# Variants of a minibinder against a bacterial protein tyrosine phosphatase

The starting design is a helical minibinder of 93 residues that rests its first three helices against a bacterial protein tyrosine phosphatase.

Target sequence: MITNHSQVLFLCTGNYYRSRFAEYLFNHHAPEYELPWRAFSRGLAIELLKDDAGPISPHTRHGLALREIPIEPIRAPIALTEQDLTTARHIVALKQTEHKPLLHSRFPDWVERVEYWQVDDIEDAHPSEALPQIETAVLALLRRLGNV

Starting binder sequence: QKPLTLRGAKELVEIAEIFKPGGAEFFKSPSLARAFFRRVGEKIRGEGRLYGILKEAYEAYKAKDYERLERTISRLIEELKAYYEREKARLAQ

The two are predicted to dock like this:
């Protein structure tokens, strides 16, 4: 009943690496911008994660630690639901060529309701490049949301 | 390695069905293609018939023969469902 924040939903395939970094980074900076926005994140196909994957990518943990951003409570990846999509006021998918087909397959009515970014996964871009790219995009998003 | 379980087979059908409606579109994404072949291959490595179908899918993918790829993924789904039902029936005895 007492919520006063609009929500941004960050999507990647596994909700293990990229979207988790975006979520925590956004939530760390949003109060500093005095914005009534907070973020959460979900995975479009967490079934593709390795059986022995931990709750969060070591690269995400390391990238957030370098930026002095806390990650508690630690949680496992969470699969996207239609309820999540209806809850979010703004939806971002971190890599269009990867995430648009998944959205089209699983949630076709939402495909054109998503802002798509171009952040590659670990096999195609090193975290030293991908994480600053996400940071730049999140900060730009925060500025956009602050400039009503 | 470890035999394919009922849960594993059901999970693989779900994964393959995600890729089936997208067809060639999914496999034109290198990251999705790598994830698909890695995940399915990990689970069926010890299942010769299923693994053979996956290898055929991979050859079609390399050749960019997306019509053959789609047919082969459909076969994989059918064979996984058949495997699931046989294994379910065997375990119920």
């Amino acid at each position: 009943m007492i919520t006063n924040h609009s929500q941004v939903l960050f999507l990647c395939t596994g909700n293990y690496y990229r979207s988790r970094f975006a979520e925590y980074l956004f939530n760390h900076h949003a109060p500093e911008y005095e914005l009534p926005w907070r973020a959460f994140s979900r995975g479009l196909a967490i079934e593709l994660l390795k059986d022995d994957a931990g709750p969060i990518s070591p690269h995400t943990r390391h990238g957030l630690a370098l930026r002095e951003i806390p990650i508690e409570p630690i949680r496992a990846p969470i699969a996207l639901t239609e309820q999540d999509l209806t809850t979010a006021r703004h939806i971002v998918a971190l890599k269009q060529t990867e995430h648009k087909p998944l959205l089209h397959s699983r949630f076709p009515d939402w495909v054109e309701r998503v802002e798509y970014w171009q952040v590659d996964d670990i096999e195609d871009a090193h975290p030293s490049e991908a994480l600053p790219q996400i940071e730049t995009a999140v900060l730009a998003l925060l500025r956009r949301l602050g400039n009503v | 390695q470890k035999p394919l379980t009922l849960r594993g087979a059901k999970e693989l059908v779900e994964i393959a069905e995600i890729f089936k409606p997208g067809g060639a579109e999914f496999f034109k994404s290198p990251s999705l293609a790598r994830a698909f072949f890695r995940r399915v291959g990990e689970k069926i490595r010890g299942e010769g018939r299923l693994y053979g179908i996956l290898k055929e899918a991979y050859e079609a993918y390399k050749a960019k023969d997306y019509e053959r790829l789609e047919r082969t993924i459909s076969r994989l789904i059918e064979e996984l469902k058949a495997y699931y039902e046989r294994e379910k029936a065997r375990l119920a005895q």

Binder residues I15, F19, A35 and R39 gather around the target's L48. Nearby, the binder's E25, F26 and L32 cover a target helix bearing E98, P101, L102 and S105, while binder I18 meets target S105 and R106. Helix 3 of the binder also reaches acidic loops, pairing R34 with target D124 and both R39 and K43 with target D51.

All structures and effects on binding described here are computed, not measured. Each mutant is built on the best design so far, called the reference, and compared with it.

## E to I at position 11

This mutant is predicted to bind much more tightly and becomes the reference. Position 11 lies in helix 1, and both glutamate and isoleucine only graze the target's E47, so direct contacts do not explain the gain. One plausible reading is electrostatic: the binder's E14 already sits close to that glutamate, and removing another negative charge may ease repulsion.

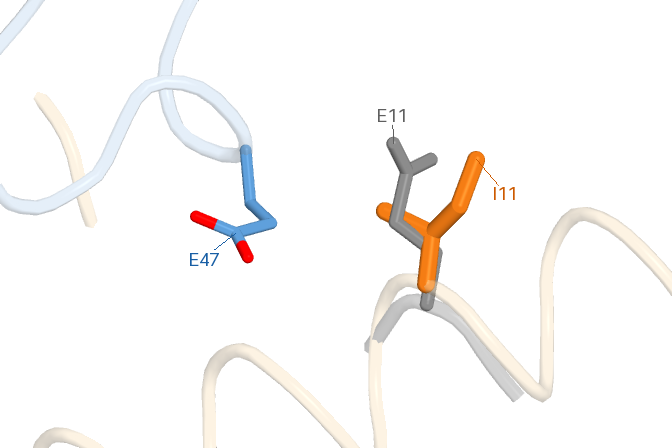
E to I at position 11, with the old side chain in gray, the new one in orange and target E47 in blue. Here and below, any dashes link polar atoms that lie close in one sampled model; some don't hold up in repeat predictions, and the text doesn't count them.

## I to E at position 18 and R to N at position 34

The double mutant ranks far worse and is dropped. In the reference, I18 of helix 1 leans on target R106 and makes a backbone hydrogen bond to target S105. R34 of helix 3 lies against target E123 and forms a salt bridge with target D124.

The mutant cannot be placed reliably on the target, so its contacts are unknown. Losing a hydrophobic side chain and a favorable charge together could undermine separate parts of the interface, but the share of each is unclear.

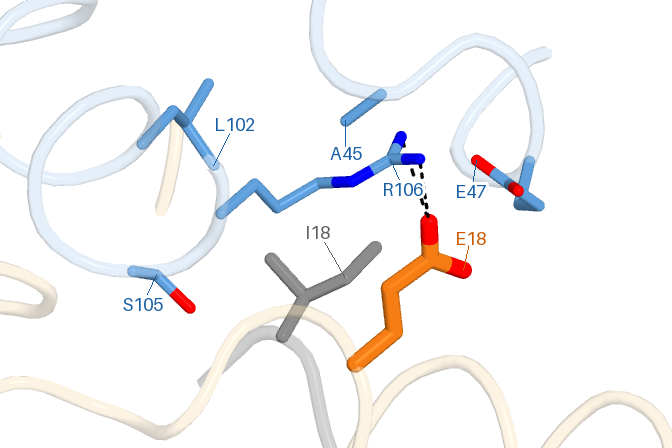
I to E at position 18, shown with target A45, E47, L102, S105 and R106.

## F to I at position 36 and K to M at position 43

Predicted affinity is about the same, and the reference stays. Both positions are in helix 3. I36 settles against target L48, which F36 only brushes, while M43 gives up the lysine's salt bridge to target D51. Binder I18 and F19 also pick up contacts with target E47 and L102, respectively. The added packing may offset the lost charge pair, or neither may matter much.

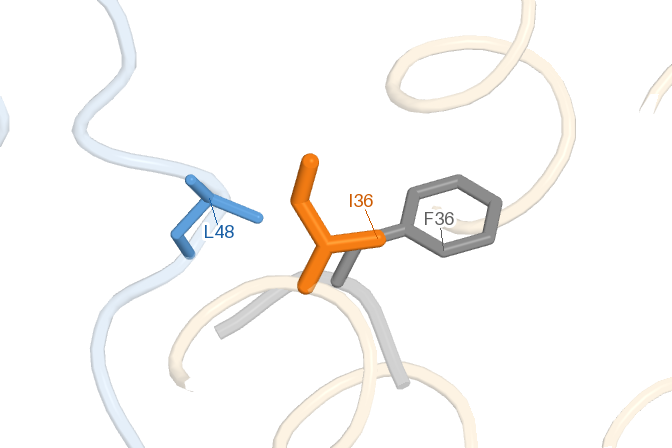
F to I at position 36, shown with target L48.

## R to K at position 38

Lysine here is predicted to be very harmful, so arginine stays. In the current reference, R38 of helix 3 makes only glancing contact with target K50. K38 has no lasting contact with the target, and binder R34 stops packing against target E123.

These small changes do not fully account for so large an effect. Since the charge is preserved, arginine's longer reach or its broad guanidinium group may be what counts.

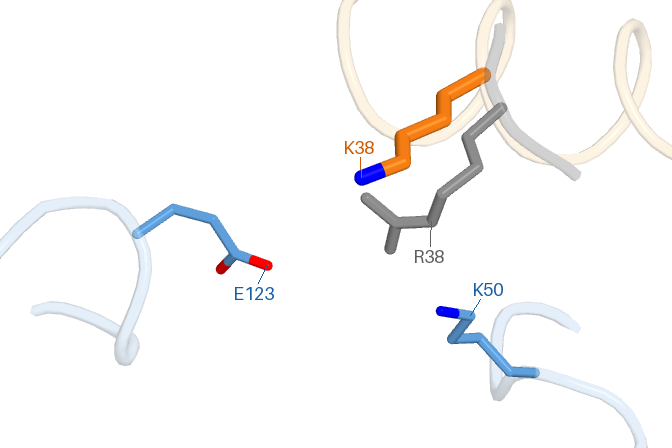
R to K at position 38, shown with target K50 and E123.

## P to N at position 21 and A to K at position 35

This pair ranks better, and both mutations enter the reference. Position 21, in helix 1, skims target S105 with either residue. In helix 3, the small A35 contacts only target L48, whereas K35 keeps that contact, reaches target T13 and forms salt bridges with target E98, D121 and E123.

The rest of the interface shifts too. Binder E25 gains a hydrogen bond to target H104, S29 bonds to the backbone of target T97, and S31 packs against target E98. Binder I18 loses its hold on target S105 and R106, and R34 its packing with target E123. A lysine entering an acidic cluster is the likeliest source of the gain, although neither mutation is tested alone.

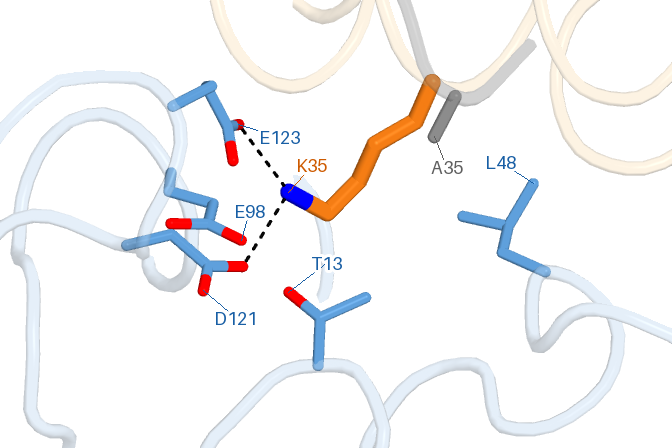
A to K at position 35, shown with target T13, L48, E98, D121 and E123.

## F to Y at position 26 and R to E at position 34

The mutant is predicted to bind much more weakly and is set aside. Y26, in helix 2, preserves the phenylalanine's contacts with target P101, L102 and S105 and adds a hydrogen bond to that serine. E34 loses the salt bridge to target D124, and binder I15 comes away from target L48.

The charge reversal is the more obvious suspect, because it puts a carboxylate near an acidic loop. Both mutants that replace R34 fare badly, but each carries a second mutation.

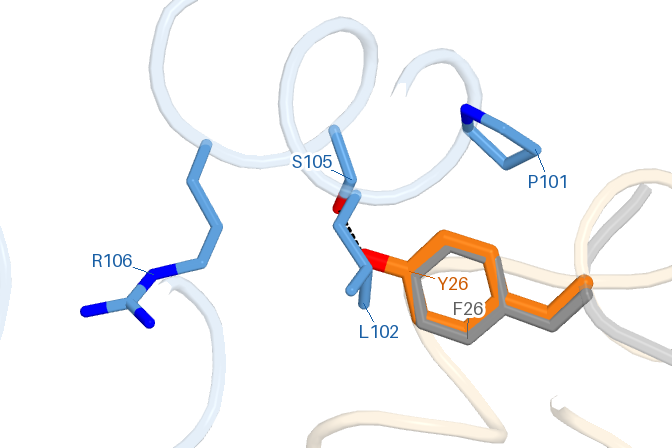
F to Y at position 26, shown with target P101, L102, S105 and R106.

## E to Y at position 25

Predicted affinity is lower, so the reference keeps its glutamate. E25, in helix 2, rests on target P101 and hydrogen-bonds to target H104. Tyrosine lies against both residues but does not make the bond. This suggests that, in this reference, extra aromatic packing is a poor trade for the polar contact.

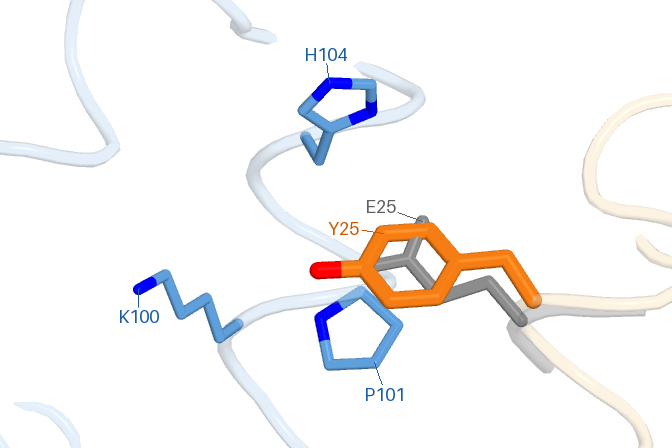
E to Y at position 25, shown with target K100, P101 and H104.

## F to V at position 26 and I to Y at position 77

Together these mutations are predicted to be helpful, and both are carried forward. Where F26 spans target P101, L102 and S105, the smaller V26 touches only the proline. Position 77, in helix 5, has no consistent target contact before or after.

Binder I18 regains its backbone hydrogen bond to target S105 and its packing with target R106, and binder G22 adds a backbone bond to the same serine. In exchange, the contacts that binder E25, S29 and S31 picked up earlier disappear. A smaller residue at 26 may let helix 1 settle against the target, though an indirect contribution from Y77 cannot be excluded.

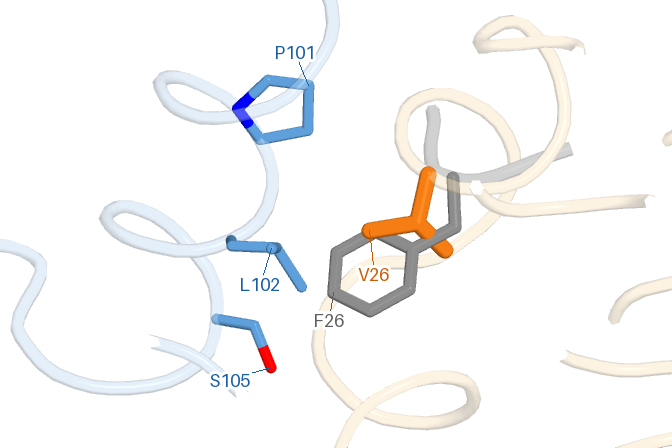
F to V at position 26, shown with target P101, L102 and S105.

## F to K at position 19 and F to M at position 36

This combination ranks far worse and is not kept. F19 of helix 1 is part of the hydrophobic group around target L48, and K19 finds no stable partner on the target. M36 does reach that leucine, and binder I18 gains contact with target L102. However, binder G22, V26 and L32 lose their contacts with target S105, P101 and E98, respectively, and binder K35 ends up near the positive target R18.

Exchanging a nonpolar ring for a charge at 19 probably disrupts the packing, but the methionine may share the blame.

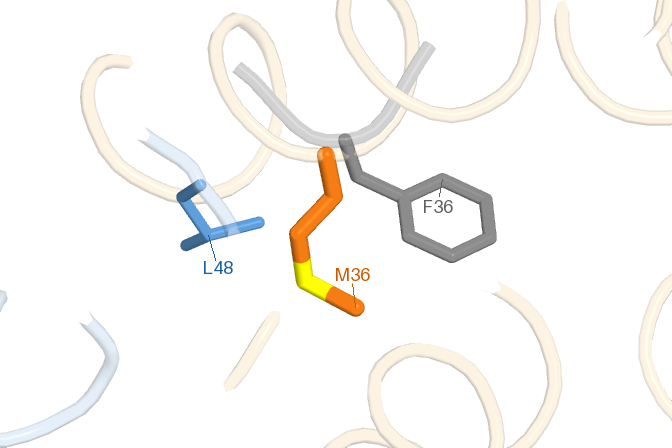
F to M at position 36, shown with target L48.

## E to R at position 17

The mutation is predicted to be harmless but brings no gain, leaving the reference unchanged. Although position 17 is in helix 1, neither side chain engages the target steadily, which may be why even a charge reversal is tolerated.

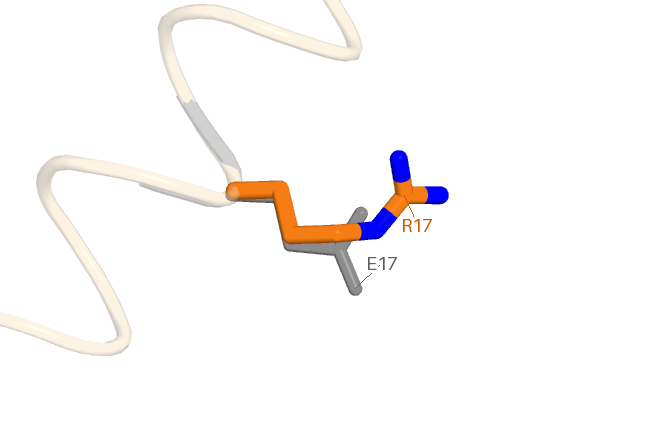
E to R at position 17, with no target residue near enough to be drawn.

## S to R at position 31 and R to M at position 39

Weaker binding is predicted for this pair of helix 3 mutations, and neither is retained. S31 sits at the fringe of target E98, D121 and D124. R31 forms salt bridges with target E98, D121 and E123, but it also approaches target R18, and binder K35 loses its bridge to target D121. The arginine may be competing for a site that the lysine already serves.

M39 still packs against target L48. It cannot reproduce R39's hydrogen bonds to the target backbone at E47 and L49, or the salt bridge with target D51.

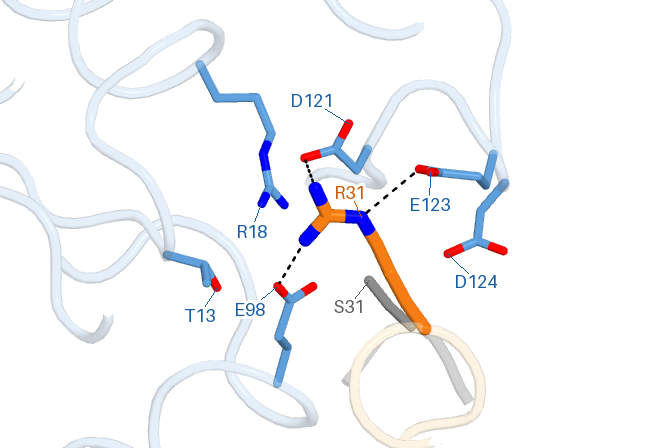
S to R at position 31, shown with target T13, R18, E98, D121, E123 and D124.

## S to Y at position 31 and L to M at position 32

Predicted affinity is much lower, and the reference stands. Y31 presses against target E98 and D121 and hydrogen-bonds to the latter, while M32 contacts target E98 and L102 just as leucine does. Binder K35 again loses its salt bridge to target D121. A bulky residue at 31 may crowd the lysine, though a poorer fit of the flexible methionine could also contribute.

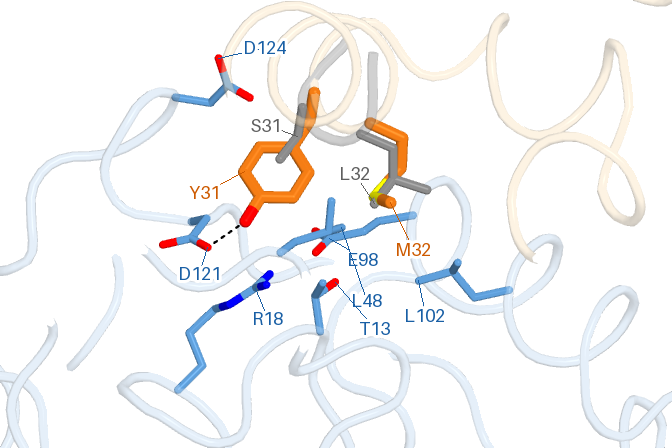
S to Y at position 31 and L to M at position 32, shown with target residues including E98, L102 and D121.

## S to A at position 74 and Y to H at position 77

The mutant ranks about level with the reference and is not adopted. Both positions belong to helix 5, and neither the old nor the new residues hold a contact with the target. Tyrosine at 77 therefore seems dispensable, which fits the idea that V26 drives the earlier gain without proving it.

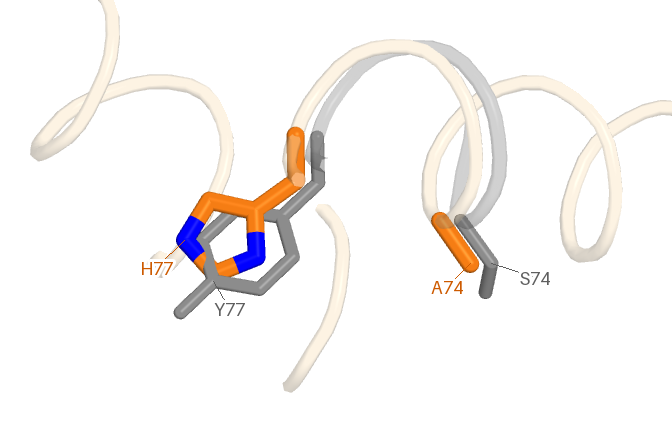
S to A at position 74 and Y to H at position 77, with no target residue close enough to appear.

## E to K at position 25

Predicted binding is essentially unchanged, so E25 remains. The glutamate packs against target P101, whereas lysine lies against target H104. In this reference E25 no longer hydrogen-bonds to the histidine, so there may be less to lose than in the tyrosine mutant.

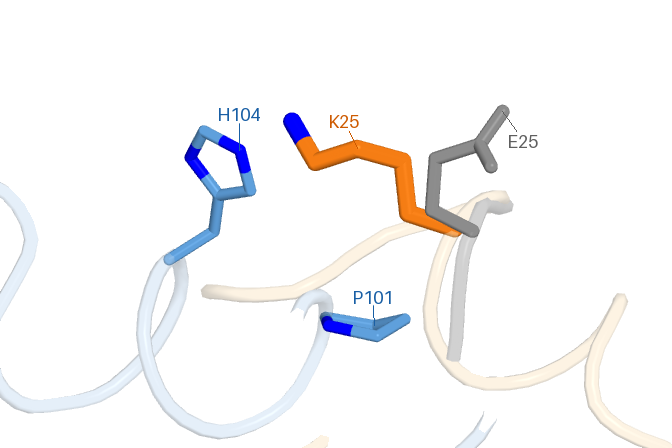
E to K at position 25, shown with target P101 and H104.

## F to W at position 36

Tryptophan is predicted to be harmful and is not carried forward. It makes fuller contact with target L48 than phenylalanine does, but binder K35 now lies close to the like charge of target R18. The larger ring may nudge helix 3 into a less favorable position. Isoleucine, methionine and tryptophan at 36 all reach the leucine, yet none of those mutants ranks better.

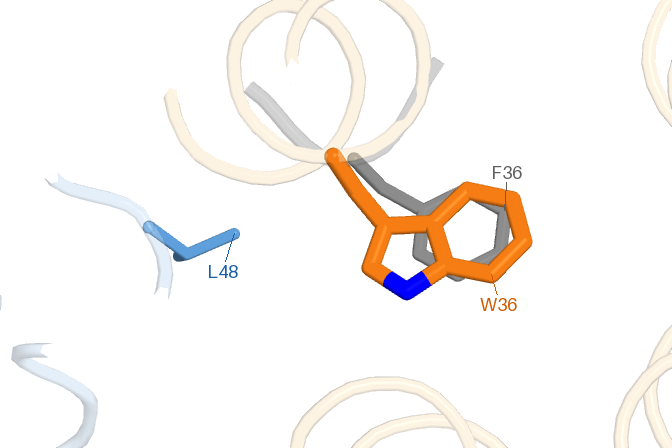
F to W at position 36, shown with target L48.

## S to G at position 31 and R to M at position 39

This mutant ranks worse, and the reference is retained. G31 loses the serine's light contact with the target's acidic residues. M39 again keeps its packing with target L48 while giving up the arginine's hydrogen bonds and salt bridge, and binder K35 slips off the same leucine.

Both mutants containing M39 rank worse despite very different residues at 31, which points to the loss of R39. Glycine may add a cost of its own by loosening helix 3.

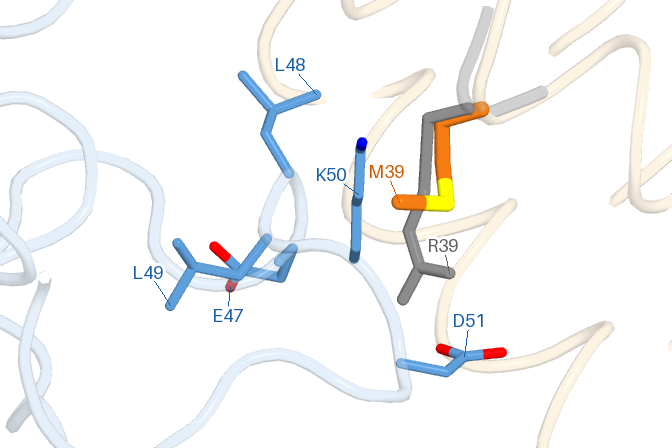
R to M at position 39, shown with target E47, L48, L49, K50 and D51.

## The final design and what the target wants

The best design carries E to I at position 11, P to N at position 21, F to V at position 26, A to K at position 35 and I to Y at position 77. It ranks far better than the start, and its interface is predicted with confidence.

Final binder sequence: QKPLTLRGAKILVEIAEIFKNGGAEVFKSPSLARKFFRRVGEKIRGEGRLYGILKEAYEAYKAKDYERLERTISRLYEELKAYYEREKARLAQ

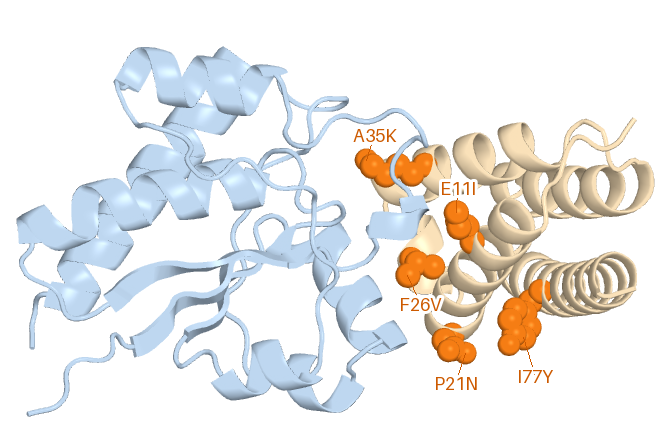
The final complex, with the target in pale blue, the binder in pale orange and the side chains that differ from the start as orange spheres.

The predictions favor hydrophobic packing flanked by positive charge. Binder I15 and F19 cover target L48, while I18, L32 and a compact V26 fit along the target helix running from E98 to R106. On helix 3, R34 and K35 pair with target D124 and D121, and R39 holds target D51 and the nearby backbone. Arginine is strongly preferred to lysine at binder position 38, as is isoleucine to glutamate at 11. Binder positions 17, 43, 74 and 77 appear more forgiving.

The predictions disfavor tyrosine at binder position 25 and tryptophan at 36. Judging from paired mutations, they also disfavor charges at 18 or 19, bulky residues at 31, and the loss of arginine at 34 or 39. Added contacts are a poor guide on their own, especially when they come at the expense of the salt bridge between binder K35 and target D121.